User: The target is the dinitrogenase iron-molybdenum cofactor biosynthesis domain-containing protein from Halarcobacter.

Target sequence: MTKFVFPTKEQLSYISPVESGFEDSEYLTILSCIGQEIDSVDIIQNPYLDNENKFMEMCKDEHINVVMSPKKNHLPIKELQENGISVYKVDTNKKVLNIFSDFVQDKLERLNS

Starting antibody Fv, numbered sequentially along each chain: VH: EVQLQQSGAELVRPGALVKLSCKASGFSVNDFAIHWVKQRPEQGLEWIGRIRPLKGEIIYDPKFQGKASITADTSSNTAYLQLSSLTSEDTAVYYCARYSIETGSAGFTYWGQGTSVTVSS VL: DIQMTQSPASLSVSVGETVTITCRASENINKALAWYQQKQGKSPQLLVYATDDLADGVPSRFSGSGSGTQYSLKINSLQSEDFGNYYCQHGLLGKPWTFGGGTKLEIK

A model of the two together, with the target as the first chain:
């Protein structure tokens, strides 16, 4: 089971478009997948990302493996990487399912510190 | 290339049982859910259920609970639909289907050619 | 089960016309809506998924739209190959998936 987190403001499951960043998104959409399939989707209220410790706590509590972000700002990228959590660059306004498809097809670039 | 090859047409008696097959090629049935869809000319398409062998998960529409049994054999890369206690309402074409990586769970890209089941008295 | 009400049940139109087929869900389906075309004697073919994403190889004269409980498929400038049956389908995770009753599109 691999878990992905996306910054979103809509509650449209895997159809939700990604927001411009985690600091501005009202929700986090968490995608759980098995193999190359979406298994389930959870939507949670977003802790404020200017608190990097709260973001890391969320990632640990939810067992996040991959962070999907339009940008580096307001993310503890170094700490995420040290905990085995990959961070990928994604386009704002792209739907969660389309980004997942891009990931499975190796079309996404990593975000490095 | 992804393909779903279904078994041939069935002519069966009321009260009997039939088992339909859907052989996958180009992918493993362990990696993707296989869905089953019934089509009667007057009622359109009906989703029967799905199997995810990797998760050990089988889900049915409540209308098919007790009627349908979905299984898979990963060693032969084949999914099966078993229909029991057949009546004239079971006369239909039955499809197996799979979504693509691109569509995710949002739509069925791949369909078998369909198996015609005729229940005659 | 979520009820999918599709209209019209049939249409008779000419090549070159523009048509709209509608699909109403009995509850919010969060834009998890697909459209299929089926030619007589053949398997269904995916046209649109996630409300407005075109499947690979589908011509741009097809488009989907909608939100909440109301969805539409629009076909601009109909071609002779567009005649056949059309079905909507919701794809909400955690619910049995259901199809609309279908729309038969015939050449006038």
């Amino acid at each position: 089971m691999t878990k992905f987190v996306f910054p979103t403001k809509e509650q449209l499951s895997y159809i939700s478009p990604v927001e411009s960043g985690f600091e501005d998104s009202e929700y986090l959409t968490i995608l759980s997948c098995i193999g190359q399939e979406i298994d389930s989707v959870d939507i949670i209220q977003n802790p404020y990302l200017d608190n990097e410790n709260k973001f890391m706590e969320m990632c640990k509590d939810e067992h996040i493996n991959v962070v999907m972000s339009p940008k580096k700002n307001h993310l503890p990228i170094k700490e995420l990487q040290e905990n085995g959590i990959s961070v990928y660059k994604v386009d704002t306004n792209k739907k969660v399912l389309n980004i997942f498809s891009d990931f499975v097809q190796d079309k996404l670039e990593r975000l490095n510190s | 290339e992804v393909q779903l090859q279904q078994s041939g047409a069935e002519l069966v008696r009321p009260g009997a049982l039939v088992k339909l097959s859907c052989k996958a090629s180009g992918f493993s049935v362990n990696d993707f859910a296989i869905h089953w869809v019934k089509q009667r000319p007057e009622q359109g398409l009906e989703w029967i259920g799905r199997i995810r062998p990797l998760k050990g998960e089988i889900i049915y529409d409540p209308k098919f609970q007790g009627k349908a049994s979905i299984t898979a054999d990963t060693s032969s890369n084949t999914a099966y639909l078993q229909l029991s206690s057949l009546t004239s309402e079971d006369t239909a074409v039955y499809y197996c289907a799979r979504y693509s990586i691109e569509t995710g769970s949002a739509g069925f890209t791949y369909w078998g050619q369909g198996t015609s089941v005729t229940v005659s008295s | 089960d979520i009820q999918m009400t599709q209209s019209p049940a049939s249409l008779s139109v000419s090549v070159g016309e523009t048509v709209t087929i509608t699909c109403r869900a009995s509850e919010n389906i969060n834009k998890a809506l697909a459209w299929y075309q089926q030619k007589q004697g053949k398997s269904p073919q995916l046209l649109v998924y996630a409300t407005d994403d075109l499947a690979d190889g589908v011509p741009s004269r097809f488009s989907g739209s909608g939100s909440g409980t109301q969805y539409s498929l629009k076909i601009n400038s109909l071609q002779s190959e567009d005649f056949g049956n059309y079905y909507c389908q919701h794809g909400l995770l955690g619910k049995p998936w259901t199809f609309g009753g279908g729309t038969k599109l015939e050449i006038k």

All structures and outcomes here are computed predictions that have not been measured.

Tell me whether heavy E102L leaves the antibody binding better or worse than the starting design.

Advisor: Worse, by prediction. In CDR-H3, heavy E102 only grazes target S101. Leucine brushes target N98, S101 and Q105, while heavy S105 stops resting against target Y14. This polar stretch of helix probably offers little to a hydrophobic side chain.

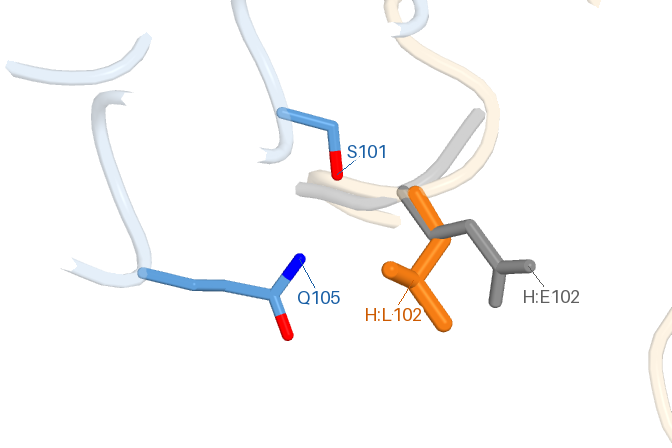
Heavy E102L, with the old side chain gray, the new one orange, and target S101 and Q105 blue. Throughout, dashed lines are the polar contacts of just the one model drawn; only those that persist from model to model count as bonds in the text.

User: True or false: relative to the starting design, heavy F32R would favor binding.

Advisor: False; predicted binding is about the same, so the starting design stays. The CDR-H1 phenylalanine lies against target Q36 and E37. Arginine keeps the Q36 contact and adds a hydrogen bond there, but leaves E37. The gains and losses may cancel.

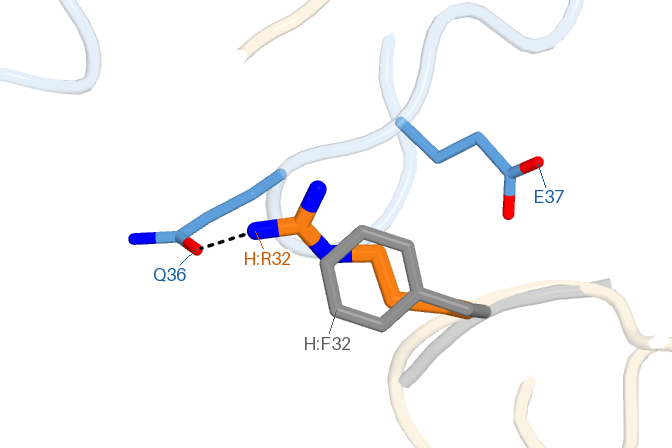
Heavy F32R beside target Q36 and E37.

User: I'm deciding whether to order light W97A. Does it bind better or worse than the starting design?

Advisor: Far better, as modelled, and it becomes the best design so far. Neither residue at this CDR-L3 position keeps contact with the target. Elsewhere, heavy D31 gains a backbone-to-backbone hydrogen bond with target Q36, and heavy R52 settles against target I34. Removing the bulky ring may let the heavy loops seat better.

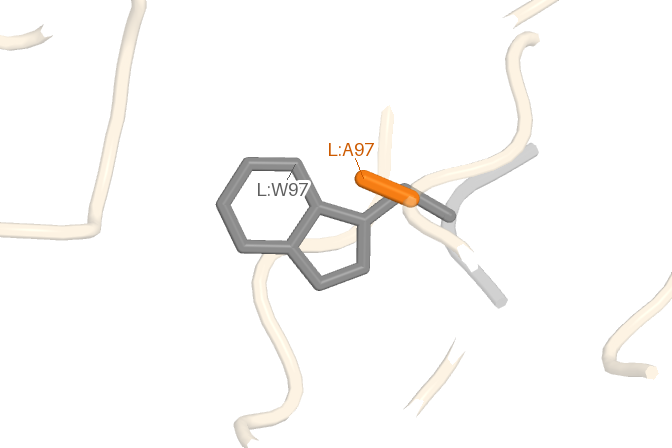
Light W97A, with no target residue near enough to draw.

User: With light W97A carried forward, is heavy S105R something I'd regret ordering?

Advisor: Probably; predicted binding gets far worse. This CDR-H3 serine hydrogen-bonds to the backbone of target I38. Arginine leans on I38 without that bond, and both contacts gained with light W97A disappear. The site seems to suit a small polar side chain.

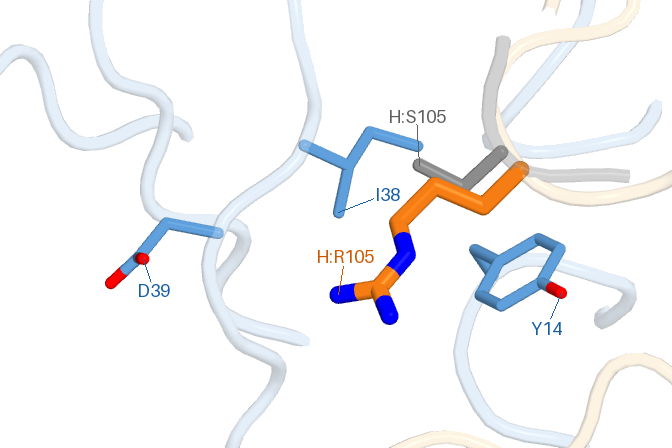
Heavy S105R with target Y14, I38 and D39.

User: Tell me whether heavy N30S binds better or worse than the best design so far.

Advisor: Neither; computed binding looks about equal, and the replacement is not kept. The CDR-H1 asparagine just reaches target G35, and serine makes no lasting contact, so little appears to be at stake.

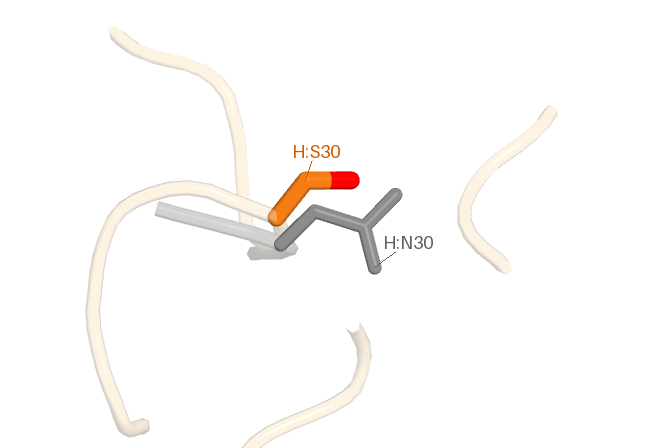
Heavy N30S, with no target residue close enough to show.

User: True or false: light Y49L would favor binding.

Advisor: False; it is predicted to disfavor binding strongly. This framework tyrosine rests on target L97, which the shorter leucine hardly reaches. Light A50 also loses its contact with L97, and light D53 its hydrogen bond to target N98. The ring probably supports this whole patch against the helix.

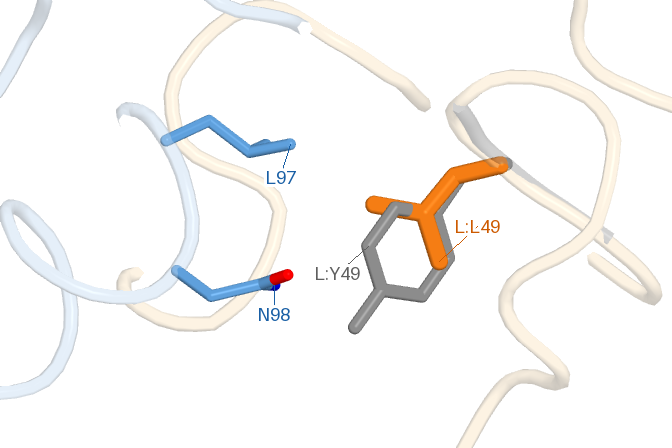
Light Y49L near target L97 and N98.

User: I'm considering ordering heavy I101F. Does it bind better or worse than the best design so far?

Advisor: Worse; expected binding drops. The CDR-H3 isoleucine fits against target S101, V104 and Q105, and its backbone hydrogen-bonds to S101. Phenylalanine retains only V104 and Q105, and heavy S105 loses its bond to target I38. The larger ring may displace the loop.

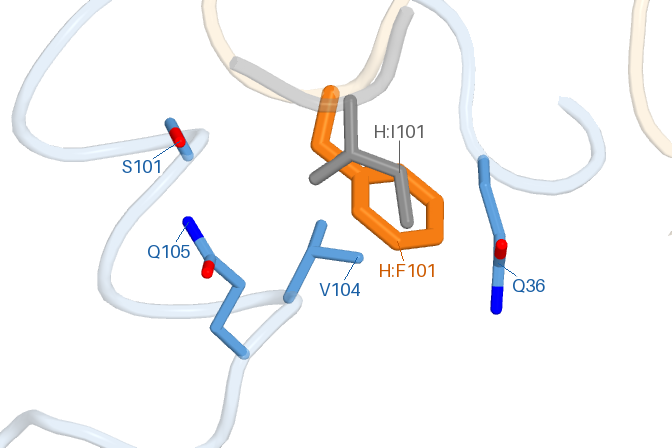
Heavy I101F among target Q36, S101, V104 and Q105.

User: Would I regret ordering light L93H?

Advisor: Probably; modelled binding is far worse. In CDR-L3, leucine nestles among target Y14, I38, S40 and V41. Histidine adds a hydrogen bond to the backbone of target D39 but gives up V41, and several contacts elsewhere go too. One new bond apparently cannot replace a good nonpolar fit.

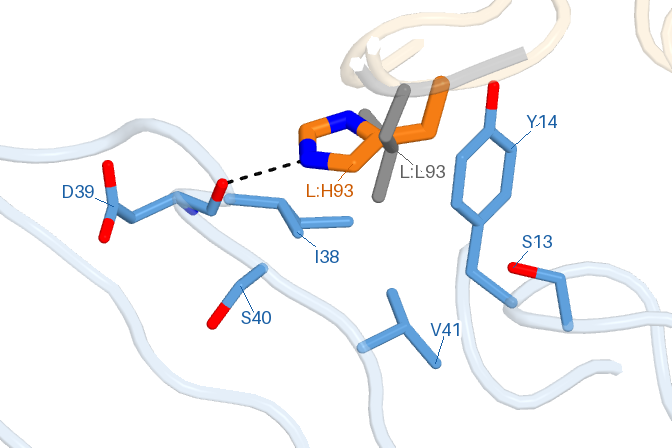
Light L93H with target Y14, I38, D39, S40 and V41.

User: Tell me whether heavy A33V leaves binding better or worse than in the best design so far.

Advisor: Worse, the prediction says. Both residues hydrogen-bond to target E37 through the CDR-H1 backbone. Valine also presses against E37, and the salt bridge from heavy R52 to that glutamate is lost. The extra bulk plausibly disturbs the charge pair.

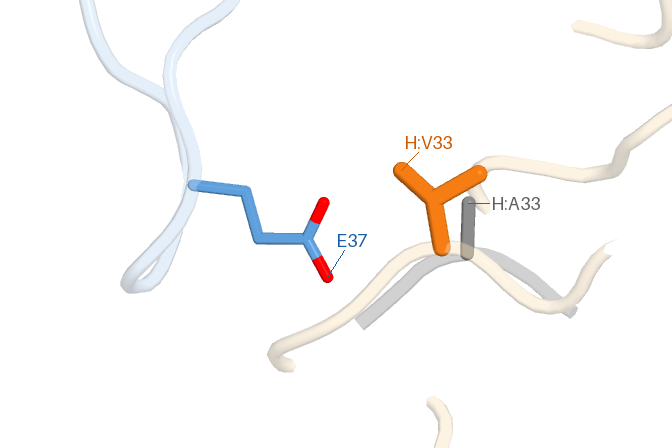
Heavy A33V next to target E37.

User: True or false: heavy T103M would favor binding.

Advisor: False; computed binding is far weaker. The CDR-H3 threonine skims target L97, whereas the methionine makes a backbone hydrogen bond to target S101. Heavy R52 meanwhile loses its contact with target I34 and its bond to the backbone of target I38. A shifted pose may be responsible, though the local contacts don't explain so large a drop.

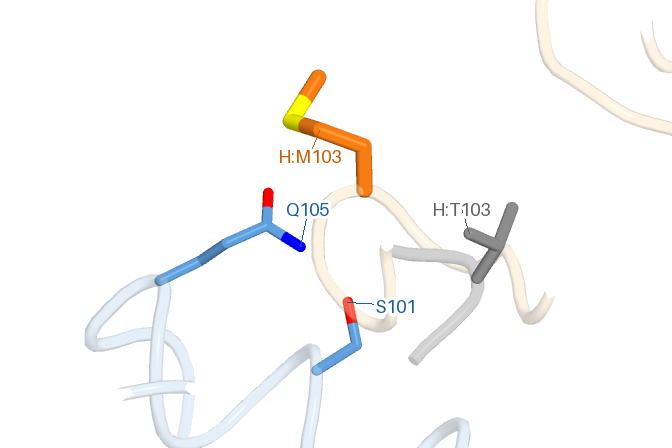
Heavy T103M with target S101 and Q105, the old binder laid onto the new pose.

User: I might order light A50P. Does it bind better or worse than the best design so far?

Advisor: Far worse, by prediction. This CDR-L2 alanine touches target L97 and hydrogen-bonds through its backbone to target K95. The proline variant has no reliable modelled pose, so its contacts are unknown. Proline lacks an amide hydrogen and restricts the backbone, either of which could upset this loop.

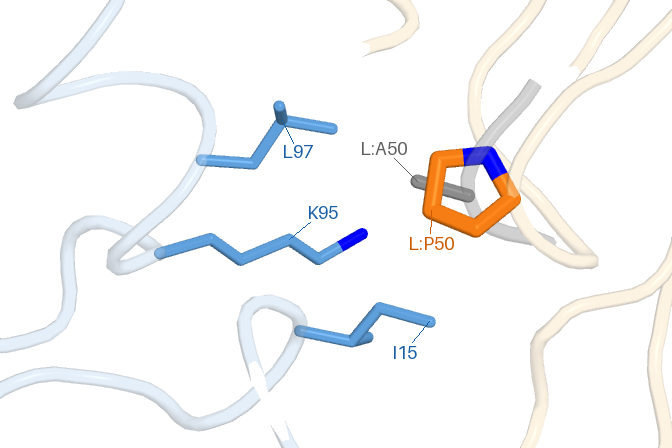
Light A50P with target I15, K95 and L97.

User: Is light L93D a replacement I'd regret?

Advisor: Probably; binding is expected to fall sharply. Leucine's fit against target Y14, I38, S40 and V41 dwindles to glancing contact with target D39 and S40. As with histidine, a polar group seems a poor substitute, and aspartate may also repel D39.

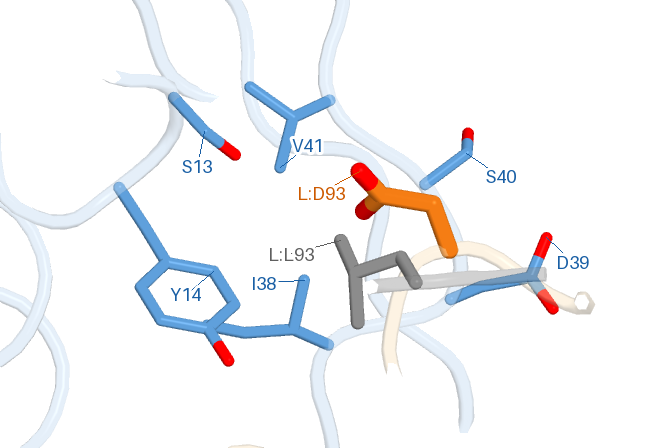
Light L93D among target Y14, I38, D39, S40 and V41.

User: Tell me whether heavy E102S binds better or worse than the best design so far.

Advisor: Worse, as computed. Where glutamate grazes target S101, serine contacts target Q36 and hydrogen-bonds to its backbone. However, heavy S105 loses its bonds to target Y14 and I38. Both replacements of heavy E102 disturb heavy S105, suggesting that glutamate helps shape CDR-H3.

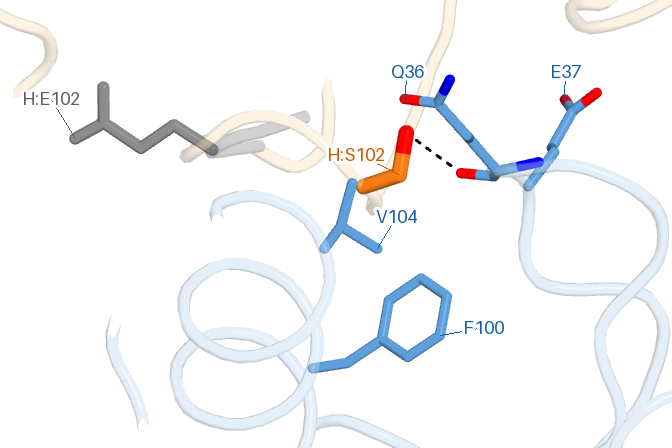
Heavy E102S with target Q36, E37, F100 and V104, the old binder overlaid on the new pose.

User: True or false: light A32M would favor binding.

Advisor: False; predicted binding is much worse. The CDR-L1 alanine lightly touches target Y14 and I15. Methionine lies against both and target S13, but light A50 comes off target L97. The longer side chain may prop the light chain away from the helix.

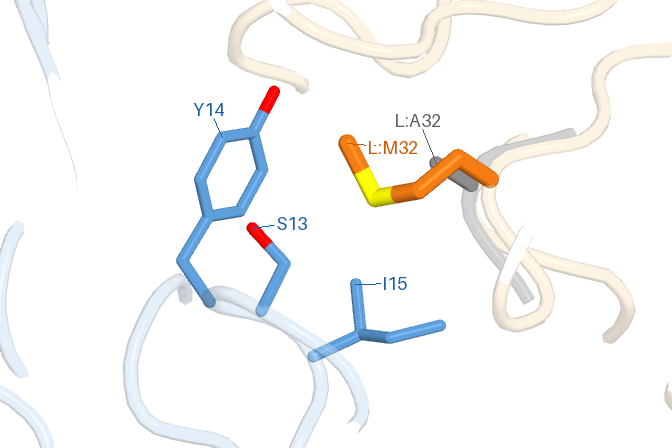
Light A32M beside target S13, Y14 and I15.

User: I'm weighing an order for heavy Y99R. Does it bind better or worse than the best design so far?

Advisor: Better; predicted binding improves, and the replacement is kept. Tyrosine and arginine at this CDR-H3 position both only brush target E37. Heavy D31 gains packing against target Q36, heavy R52 against E37, and heavy E102 a backbone bond to target S101, although heavy S105 loses its bond to target Y14. A positive charge near the acidic E37 may help, even without a salt bridge of its own.

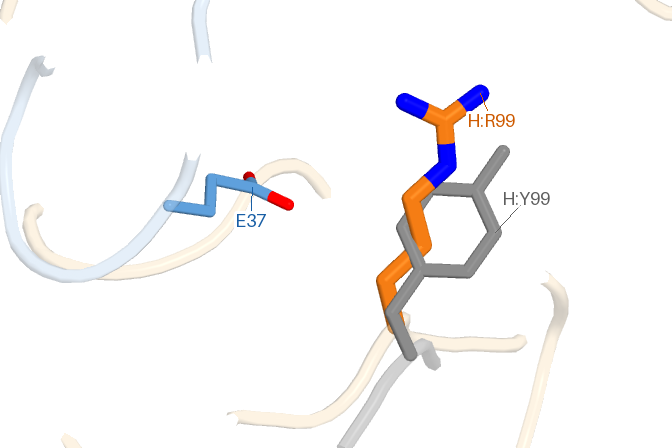
Heavy Y99R near target E37.

User: Which design comes out best across the trials?

Advisor: The one carrying light W97A and heavy Y99R. It is predicted to bind far better than the start, with a confidently modelled interface.

Its sequence: VH: EVQLQQSGAELVRPGALVKLSCKASGFSVNDFAIHWVKQRPEQGLEWIGRIRPLKGEIIYDPKFQGKASITADTSSNTAYLQLSSLTSEDTAVYYCARRSIETGSAGFTYWGQGTSVTVSS VL: DIQMTQSPASLSVSVGETVTITCRASENINKALAWYQQKQGKSPQLLVYATDDLADGVPSRFSGSGSGTQYSLKINSLQSEDFGNYYCQHGLLGKPATFGGGTKLEIK

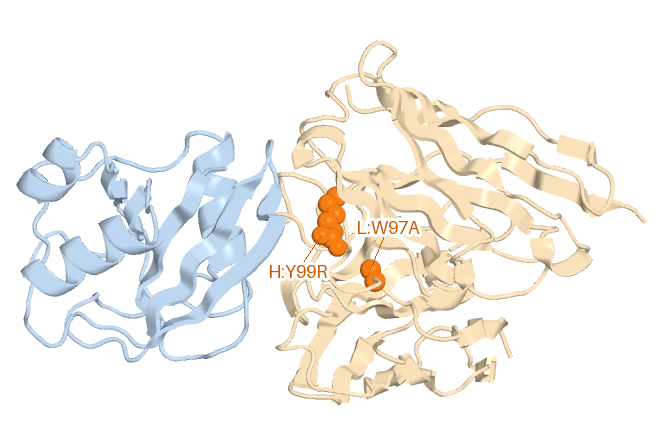
The final complex, target pale blue and binder pale orange, with light W97A and heavy Y99R as orange spheres.

User: What does this target want from a binder?

Advisor: The predictions favor positive charge facing the acidic strand of target E37 and D39, with heavy R52 and K55 forming salt bridges and heavy R99 nearby. Target K95 takes the opposite charge, from light D52 and D53.

They favor well-fitted hydrophobic side chains: light L93 against target Y14 and I38, aromatic light Y49 on target L97, heavy I101 on target V104, and heavy L54 on target I34. Small residues are preferred where the loops approach closely, at heavy A33 and S105 and light A32 and A50. Residues with little direct contact matter too: alanine beats tryptophan at light 97, and heavy E102 and T103 are best retained.

The predictions argue against extra bulk at the close approaches or heavy 101, polar residues at light 93, and proline at light 50. A new local contact often comes at the cost of others across the interface.